# Sequence changes in a minibinder against an actinomycete phosphohydrolase

The target is a phosphohydrolase from Actinomycetes.

Target sequence: MPFEELPAGTPWDVDPVEAARPGPPSVREALDLARRLHDGQLDKTGAPYFEHPREVARRLTTTNEQIVGLLHDVVEDTPCTLDDLRAEGFEEIVVTAVDAVTKRAGESLEASMARVLAEPSGLALRVKRADLSHNADPTRLARLDAGTRTRLLDKYARSAELLGTTVPAVLVEFGVEATPEPA

Starting binder sequence: GTRALFQQARDMLREDNPLDREAAFAVLKEAFAAALRTPNPRLRRAYKERYFELLRIYNEQKNRNQ

Backbone model:
């Protein structure tokens, strides 16, 4: 009987699991999505890229901050789009913040940071500072060659300046331990 | 259809060819959007799983050419 036509008006193509979606995705669900979207990606040091959005989110405190932190690179670095995030059920406050932190092709650093500052909820700004705190972590930068490290430090310092702060202030904000000076 | 997009992406990734791999990225973008719009939840989940499998292959191939 499985290949016969079904009678008209019978709802057997309705899956009860689909009908039981109770609300927007949790932090756990955002973590699982971001993990899968970044799976197989490596950062500049050869480490799994997903460690970055996970650590950014760990440094944040509210549910919305953590979700945006987890997702902040998915549109930039994966085929995932803002509309895909909407289809997954993420609230517009989250999607708008992810949009704000997503760099556009050919966009200047100044334009990118201005968009972060203009995002009305303040989520984009808070998440971008957490992002800088991880990117500019002295122990991570020490793993890079000197040319790459200098270039990235200059970029991060300029980014912080455009956001009205400094890299040292951002590191303090998120409790990033400074490397002791050699004696 | 959605199935055809996944077959196309899989075929593009078969030979680990850089030009086909970059074309596969655009197909994967379309495939994920199509997967998410699939009304049947079981089929939608199956398409999402296939998407993630192909995306991992794409990323692993990209790493080998860095």
């Amino acid at each position: 009987m499985p290949f016969e036509e079904l009678p008209a008006g019978t709802p057997w193509d309705v899956d009860p699991v689909e009908a039981a979606r109770p609300g927007p995705p949790s932090v756990r669900e955002a973590l699982d999505l971001a993990r899968r979207l970044h799976d197989g990606q490596l950062d500049k040091t050869g480490a799994p890229y997903f460690e970055h959005p996970r650590e950014v989110a760990r440094r944040l405190t509210t549910t919305n901050e953590q979700i945006v932190g987890l997702l902040h690179d998915v549109v930039e670095d994966t085929p995932c789009t803002l509309d895909d995030l909407r289809a997954e059920g993420f609230e517009e406050i989250v999607v708008t913040a992810v949009d704000a932190v997503t760099k556009r092709a050919g966009e200047s650093l100044e334009a990118s940071m201005a968009r972060v500052l203009a995002e009305p909820s303040g989520l984009a700004l808070r998440v971008k500072r957490a992002d800088l705190s991880h990117n500019a972590d002295p122990t991570r930068l020490a793993r890079l060659d000197a040319g790459t490290r200098t270039r990235l430090l200059d970029k991060y310092a300029r980014s912080a300046e455009l956001l009205g702060t400094t890299v040292p202030a951002v590191l303090v904000e998120f409790g990033v331990e400074a490397t002791p000076e050699p004696a | 259809g959605t199935r055809a997009l996944f077959q196309q992406a899989r075929d593009m990734l078969r030979e680990d060819n850089p030009l086909d791999r970059e074309a596969a990225f655009a197909v994967l973008k379309e495939a994920f959007a199509a997967a998410l719009r699939t009304p049947n939840p079981r089929l939608r989940r199956a398409y999402k799983e296939r998407y993630f499998e192909l995306l991992r292959i794409y990323n692993e191939q990209k790493n080998r050419n860095q």

Every structure and every change in binding described here is predicted, not measured.

## 1. N59Q

Q: True or false: N59Q is predicted to make the starting design a weaker binder.

A: True, predicted binding becomes far weaker. Asn59, on the binder's third helix, hydrogen bonds to the backbone of target Asp39 and rests against Gly40 and Gln41. With glutamine there, the binder cannot be placed reliably on the target. Glutamine keeps the amide but adds a methylene, which may push the amide past its backbone partner. The starting design remains the incumbent, the best design so far.

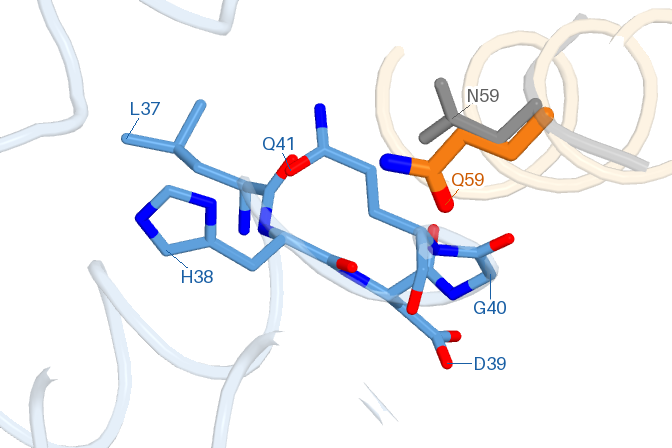
N59Q laid onto the earlier pose, with the old side chain gray, the new one orange, and target residues Leu37 to Gln41 blue. The close-ups each come from a single predicted structure, whose polar contacts are dashed; some don't hold up in repeat predictions, and the text doesn't count them.

## 2. F25Y and K48I

Q: How do F25Y and K48I together alter the modelled interaction with the target?

A: The modelled interaction is greatly diminished. In the incumbent, Phe25 on helix 2 lies against target Thr78 and Pro79, while Lys48 on helix 3 forms a salt bridge with target Glu88. The mutant has no dependable binding mode. Isoleucine cannot pair with a carboxylate, and tyrosine's hydroxyl may be hard to accommodate, but the two effects cannot be separated. Neither change is kept.

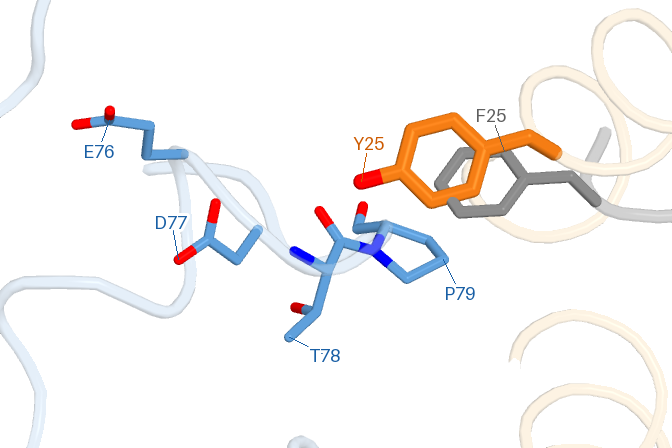
F25Y beside target Glu76, Asp77, Thr78 and Pro79.

## 3. D20A

Q: Compared with the incumbent, does the D20A mutant have improved predicted binding?

A: Yes, predicted binding improves. The contacts do not explain why, since neither aspartate nor alanine at this helix 2 position touches the target consistently. Alanine suits a helix well, so an effect on the binder's own fold is possible. D20A is carried forward.

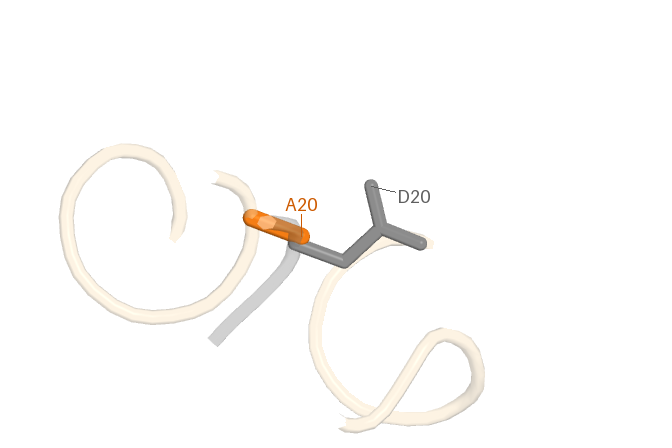
D20A on the binder, with no target residue near enough to draw.

## 4. F25H and K48E

Q: Is the combination of F25H and K48E harmful or helpful to the predicted complex?

A: It is very harmful, and the incumbent stands. No trustworthy arrangement of the two chains emerges. Histidine offers target Thr78 and Pro79 a smaller, more polar ring than binder Phe25 does. Glutamate in place of binder Lys48 would turn an attraction to target Glu88 into a repulsion. Either change, or both, could be responsible.

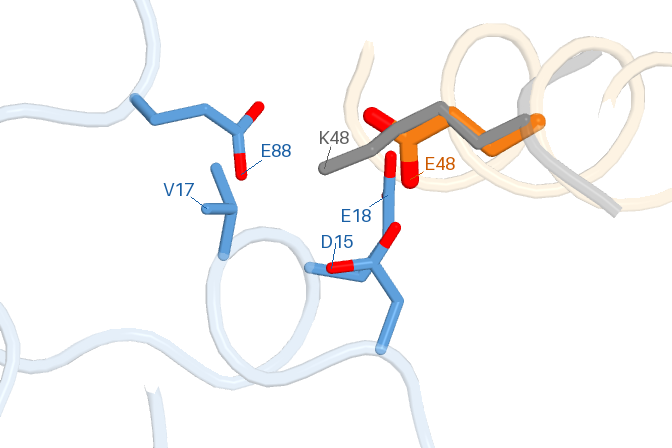
K48E laid onto the earlier pose, with target Asp15, Val17, Glu18 and Glu88.

## 5. L36N

Q: True or false: L36N is expected to weaken binding to the target.

A: True, it is expected to weaken binding greatly. Leu36, on binder helix 2, covers Asp84, Ala87 and Glu88 on a target helix. Asparagine gains a hydrogen bond to Asp84 and still meets Ala87, but it loses the packing against both acidic residues, and the binder shifts. The new bond apparently does not repay the lost coverage. The incumbent keeps leucine.

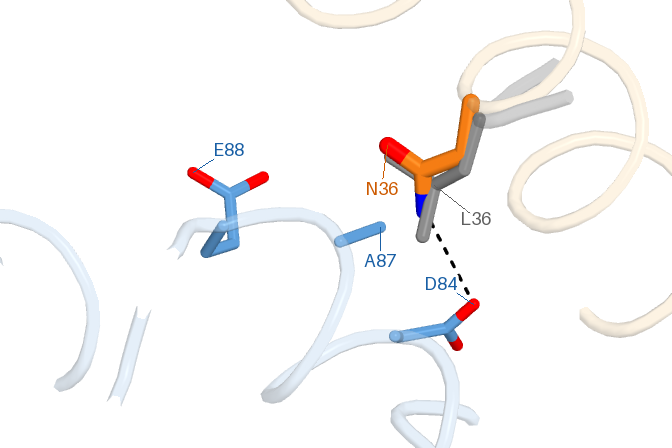
L36N beside target Asp84, Ala87 and Glu88.

## 6. N59Q in the D20A background

Q: How does N59Q alter the computed interaction now that the binder carries Ala20?

A: The computed interaction is again greatly diminished. Binder Asn59 reaches the backbone of target Asp39, whereas the glutamine mutant has no well-defined placement. Seeing this in both backgrounds supports the inference that side-chain length matters against this target loop. The change is dropped.

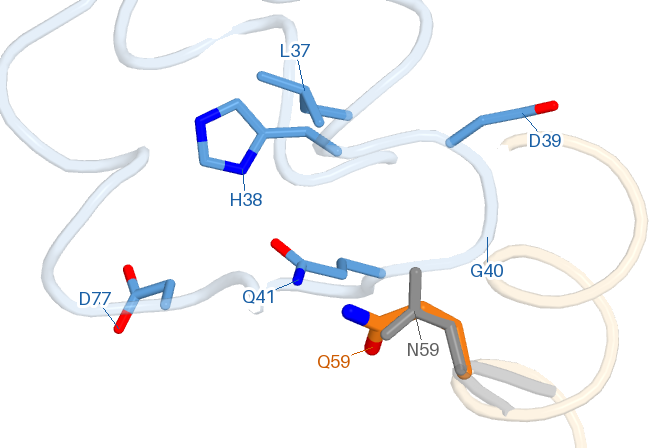
N59Q laid onto the earlier pose, with target Leu37 to Gln41 and Asp77.

## 7. R56T

Q: Is the R56T mutant predicted to bind better than the incumbent?

A: No, predicted binding declines steeply. Arg56, on binder helix 3, both lies against target Asp39 and forms a salt bridge with it. The mutant's position is too uncertain to assign contacts. Threonine removes the charge, but it is also short, branched at its β-carbon and poorly suited to a helix. Lost packing or a less stable helix could therefore account for the result. Arg56 stays.

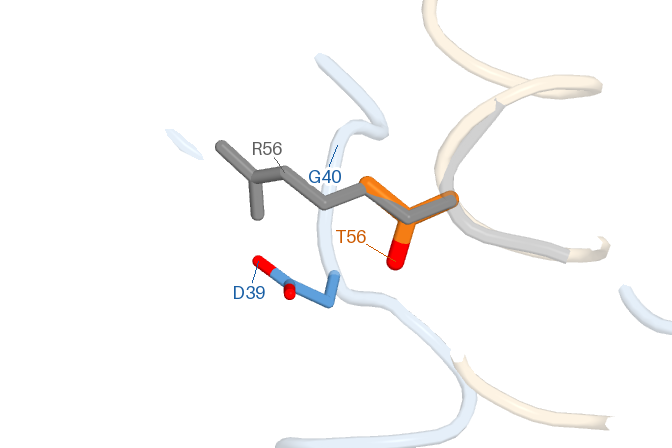
R56T laid onto the earlier pose, with target Asp39 and Gly40.

## 8. K29I

Q: Is K29I harmful or helpful to the modelled complex?

A: It is strongly harmful. Lys29, on binder helix 2, lies along target Pro79 and Thr81, and with isoleucine no convincing complex is obtained. The lysine makes no salt bridge to the target, so its value may lie in a long, flexible chain that follows the loop and leaves a charged tip in water. Isoleucine offers neither feature. The incumbent is unchanged.

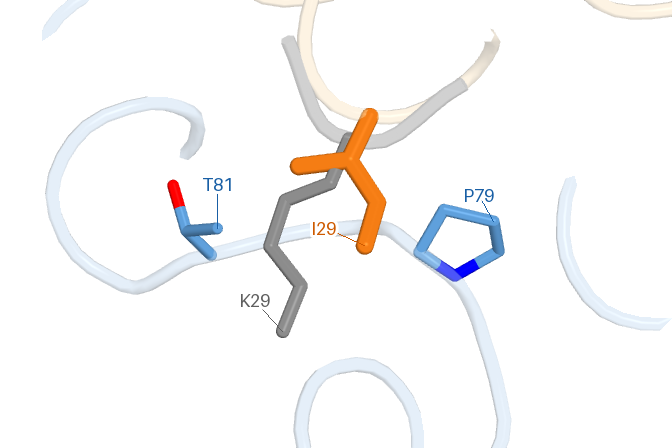
K29I beside target Pro79 and Thr81.

## 9. R10A and L36H

Q: True or false: R10A and L36H together are predicted to make a weaker binder.

A: False, the mutant is predicted to bind more strongly. Binder His36 keeps leucine's packing against target Asp84, Ala87 and Glu88 and adds hydrogen bonds to both carboxylates. Its ring seems to combine the bulk that asparagine lacks with polar groups suited to an acidic patch.

The binder also shifts, and Ala10 on helix 1 touches target Phe3, whereas Arg10 has no lasting contact. Because the changes arrive together, neither can take the credit alone. Both join D20A in the new incumbent.

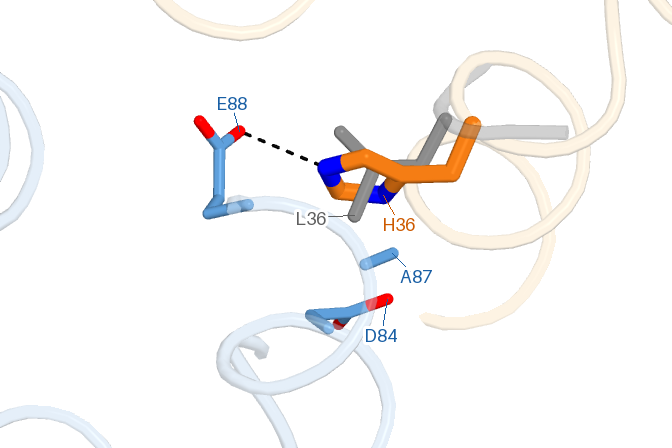
L36H with the old binder laid onto the new pose, beside target Asp84, Ala87 and Glu88.

## 10. N59Y

Q: What does N59Y do to the predicted interaction between binder and target?

A: The predicted interaction is much diminished. Binder Tyr59 still rests on target Gly40 and Gln41, but it hydrogen bonds to the backbone of target Asp77 instead of Asp39. One backbone bond is evidently not interchangeable with another. Taken with glutamine, tyrosine suggests that this site favors asparagine's short reach, and the incumbent keeps Asn59.

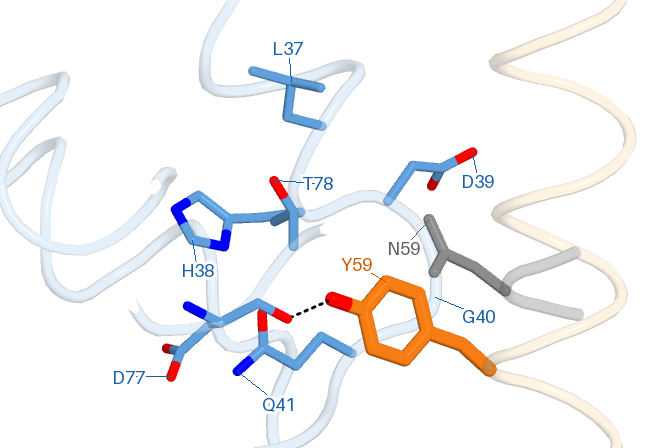
N59Y among target Leu37 to Gln41, Asp77 and Thr78.

## 11. N40D

Q: Set against the incumbent, does the N40D mutant show better computed binding?

A: Yes, computed binding improves. Binder residue 40 sits in the loop before helix 3 and has no persistent target contact as either asparagine or aspartate, so the interface offers no direct explanation. Aspartate often stabilizes the start of a helix, though that is only a conjecture here. N40D is carried forward.

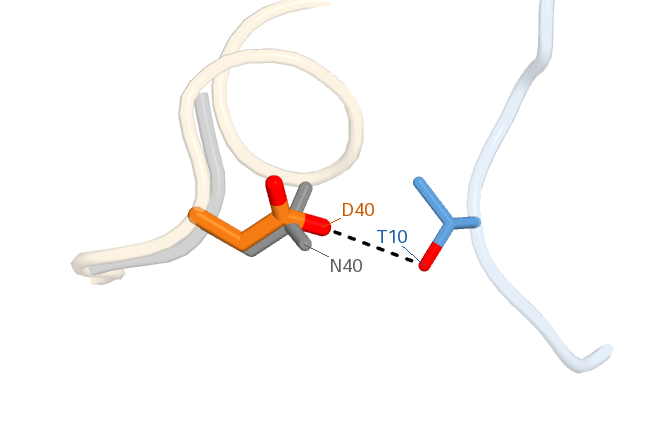
N40D with target Thr10.

## 12. L55Y

Q: Is L55Y expected to harm or help the complex?

A: It is expected to harm it severely. Leu55, on binder helix 3, fits against target Leu37 and Pro79, spanning nonpolar side chains from separate stretches of the target. The tyrosine mutant cannot be positioned with any certainty. A long, rigid ring ending in a hydroxyl is probably too large or too polar for this space. Leu55 is retained.

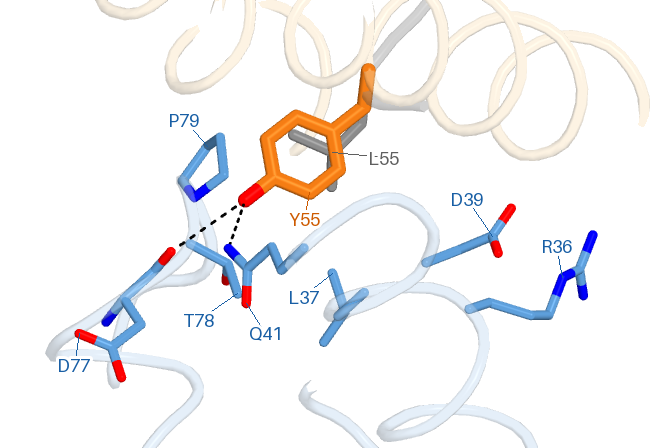
L55Y among target residues including Arg36, Leu37, Asp39 and Pro79.

## 13. L43M

Q: True or false: L43M weakens the modelled binding.

A: False; modelled binding barely shifts. Neither leucine nor methionine at this position, early in binder helix 3, engages the target steadily. A neutral result is reasonable for an exchange of similar nonpolar side chains outside the contact surface. The incumbent keeps Leu43.

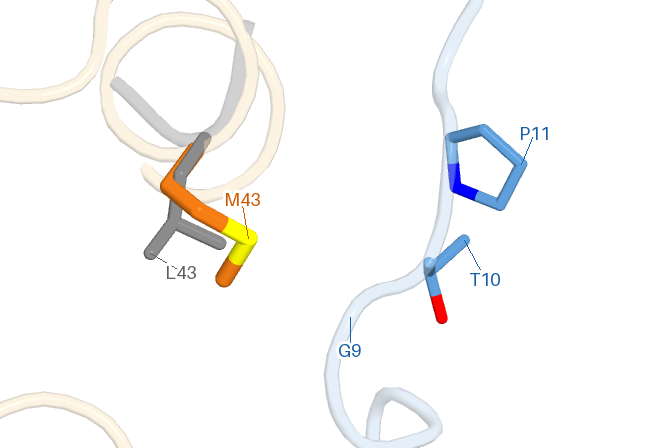
L43M with target Gly9, Thr10 and Pro11.

## 14. Y51F

Q: How does Y51F alter the predicted interaction with the target?

A: The predicted interaction is enhanced. Tyr51, on binder helix 3, contacts target Leu37, while Phe51 reaches both Leu37 and Pro79. Binder Phe32 also gains a contact with target Cys80. Removing the hydroxyl plausibly lets the ring settle more closely into this nonpolar patch without the cost of burying a polar group. This mutant becomes the incumbent.

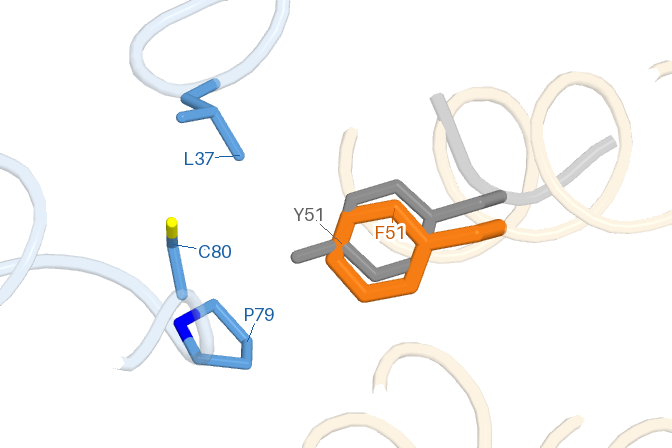
Y51F beside target Leu37, Pro79 and Cys80.

## 15. R56L

Q: Does the R56L mutant improve on the incumbent's predicted binding?

A: No, predicted binding is on a par. Binder Leu56 loses the salt bridge to target Asp39 but still lies against that residue, so the charge pair appears dispensable in this design. Leucine reaches farther than threonine and fits a helix better, which may explain the contrast with R56T, although the backgrounds also differ. The incumbent retains Arg56.

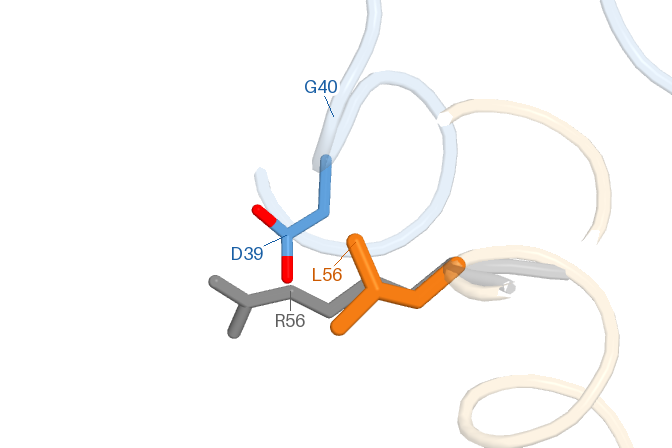
R56L beside target Asp39 and Gly40.

## 16. K29R

Q: Is K29R harmful or helpful to the computed complex?

A: Neither; it is roughly neutral. Binder Arg29 lies along target Pro79 and Thr81 just as lysine does. This fits the idea that the position suits a long, flexible, positively charged side chain, though these mutants do not separate shape from charge. Lys29 stays.

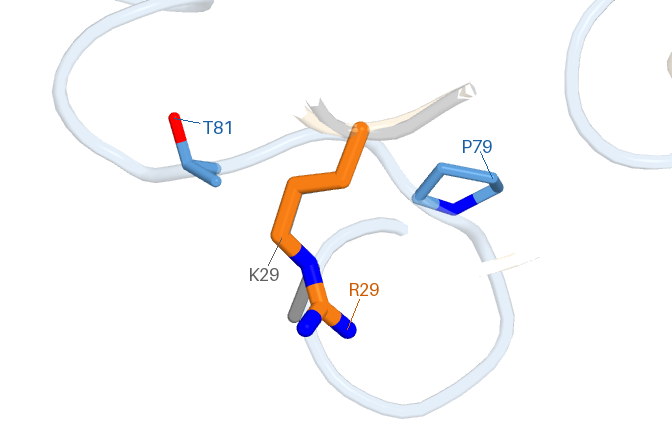
K29R with the old binder laid onto the new pose, beside target Pro79 and Thr81.

## The best design and what the target favors

The best design in the series is mutant 14, which carries R10A, D20A, L36H, N40D and Y51F. It is predicted to bind far better than the starting design, and its interface is modelled with confidence.

Final binder sequence: GTRALFQQAADMLREDNPLAREAAFAVLKEAFAAAHRTPDPRLRRAYKERFFELLRIYNEQKNRNQ

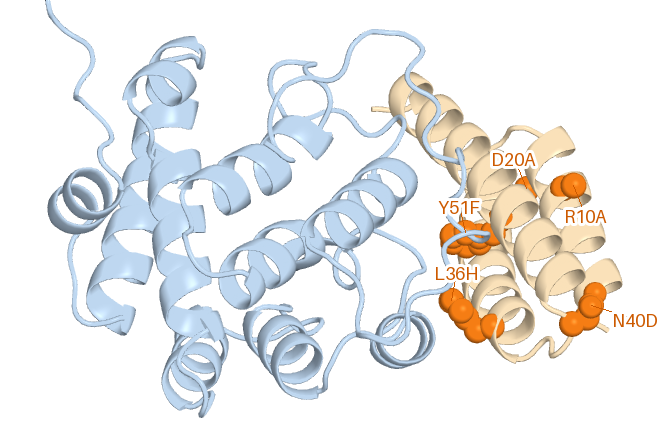
The whole final complex, with the target pale blue, the binder pale orange, and side chains that differ from the start as orange spheres.

The predictions favor a binder whose second and third helices cover target Leu37 and Pro79 with closely fitting nonpolar side chains. Binder Phe51 and Leu55 touch both residues, with phenylalanine preferred to tyrosine at 51 and leucine strongly preferred to it at 55. Around them, binder Phe25, Leu28, Lys29 and Phe32 follow the target from Thr78 to Asp84, and binder Phe52 covers target Leu33, Arg36 and Leu37. Position 29 does about equally well with lysine or arginine.

At the polar margins, the predictions favor hydrogen bonds that come with a good fit. Asparagine at binder position 59 suits the backbone of target Asp39, and binder Asn63 bonds to the neighboring backbone of Gly40. Histidine at 36, tested only alongside Ala10, both covers and bonds to target Asp84 and Glu88. Binder Lys48 and Glu49 pair with target Glu88 and Arg36 respectively, though neither is varied alone. Position 56 accepts arginine or leucine against target Asp39. Binder Ala20 and Asp40 help for reasons the contacts do not reveal.

The predictions disfavor glutamine or tyrosine at binder position 59, tyrosine at 55, asparagine at 36, and the β-branched isoleucine at 29 and threonine at 56. They also argue against replacing Phe25 and Lys48 together.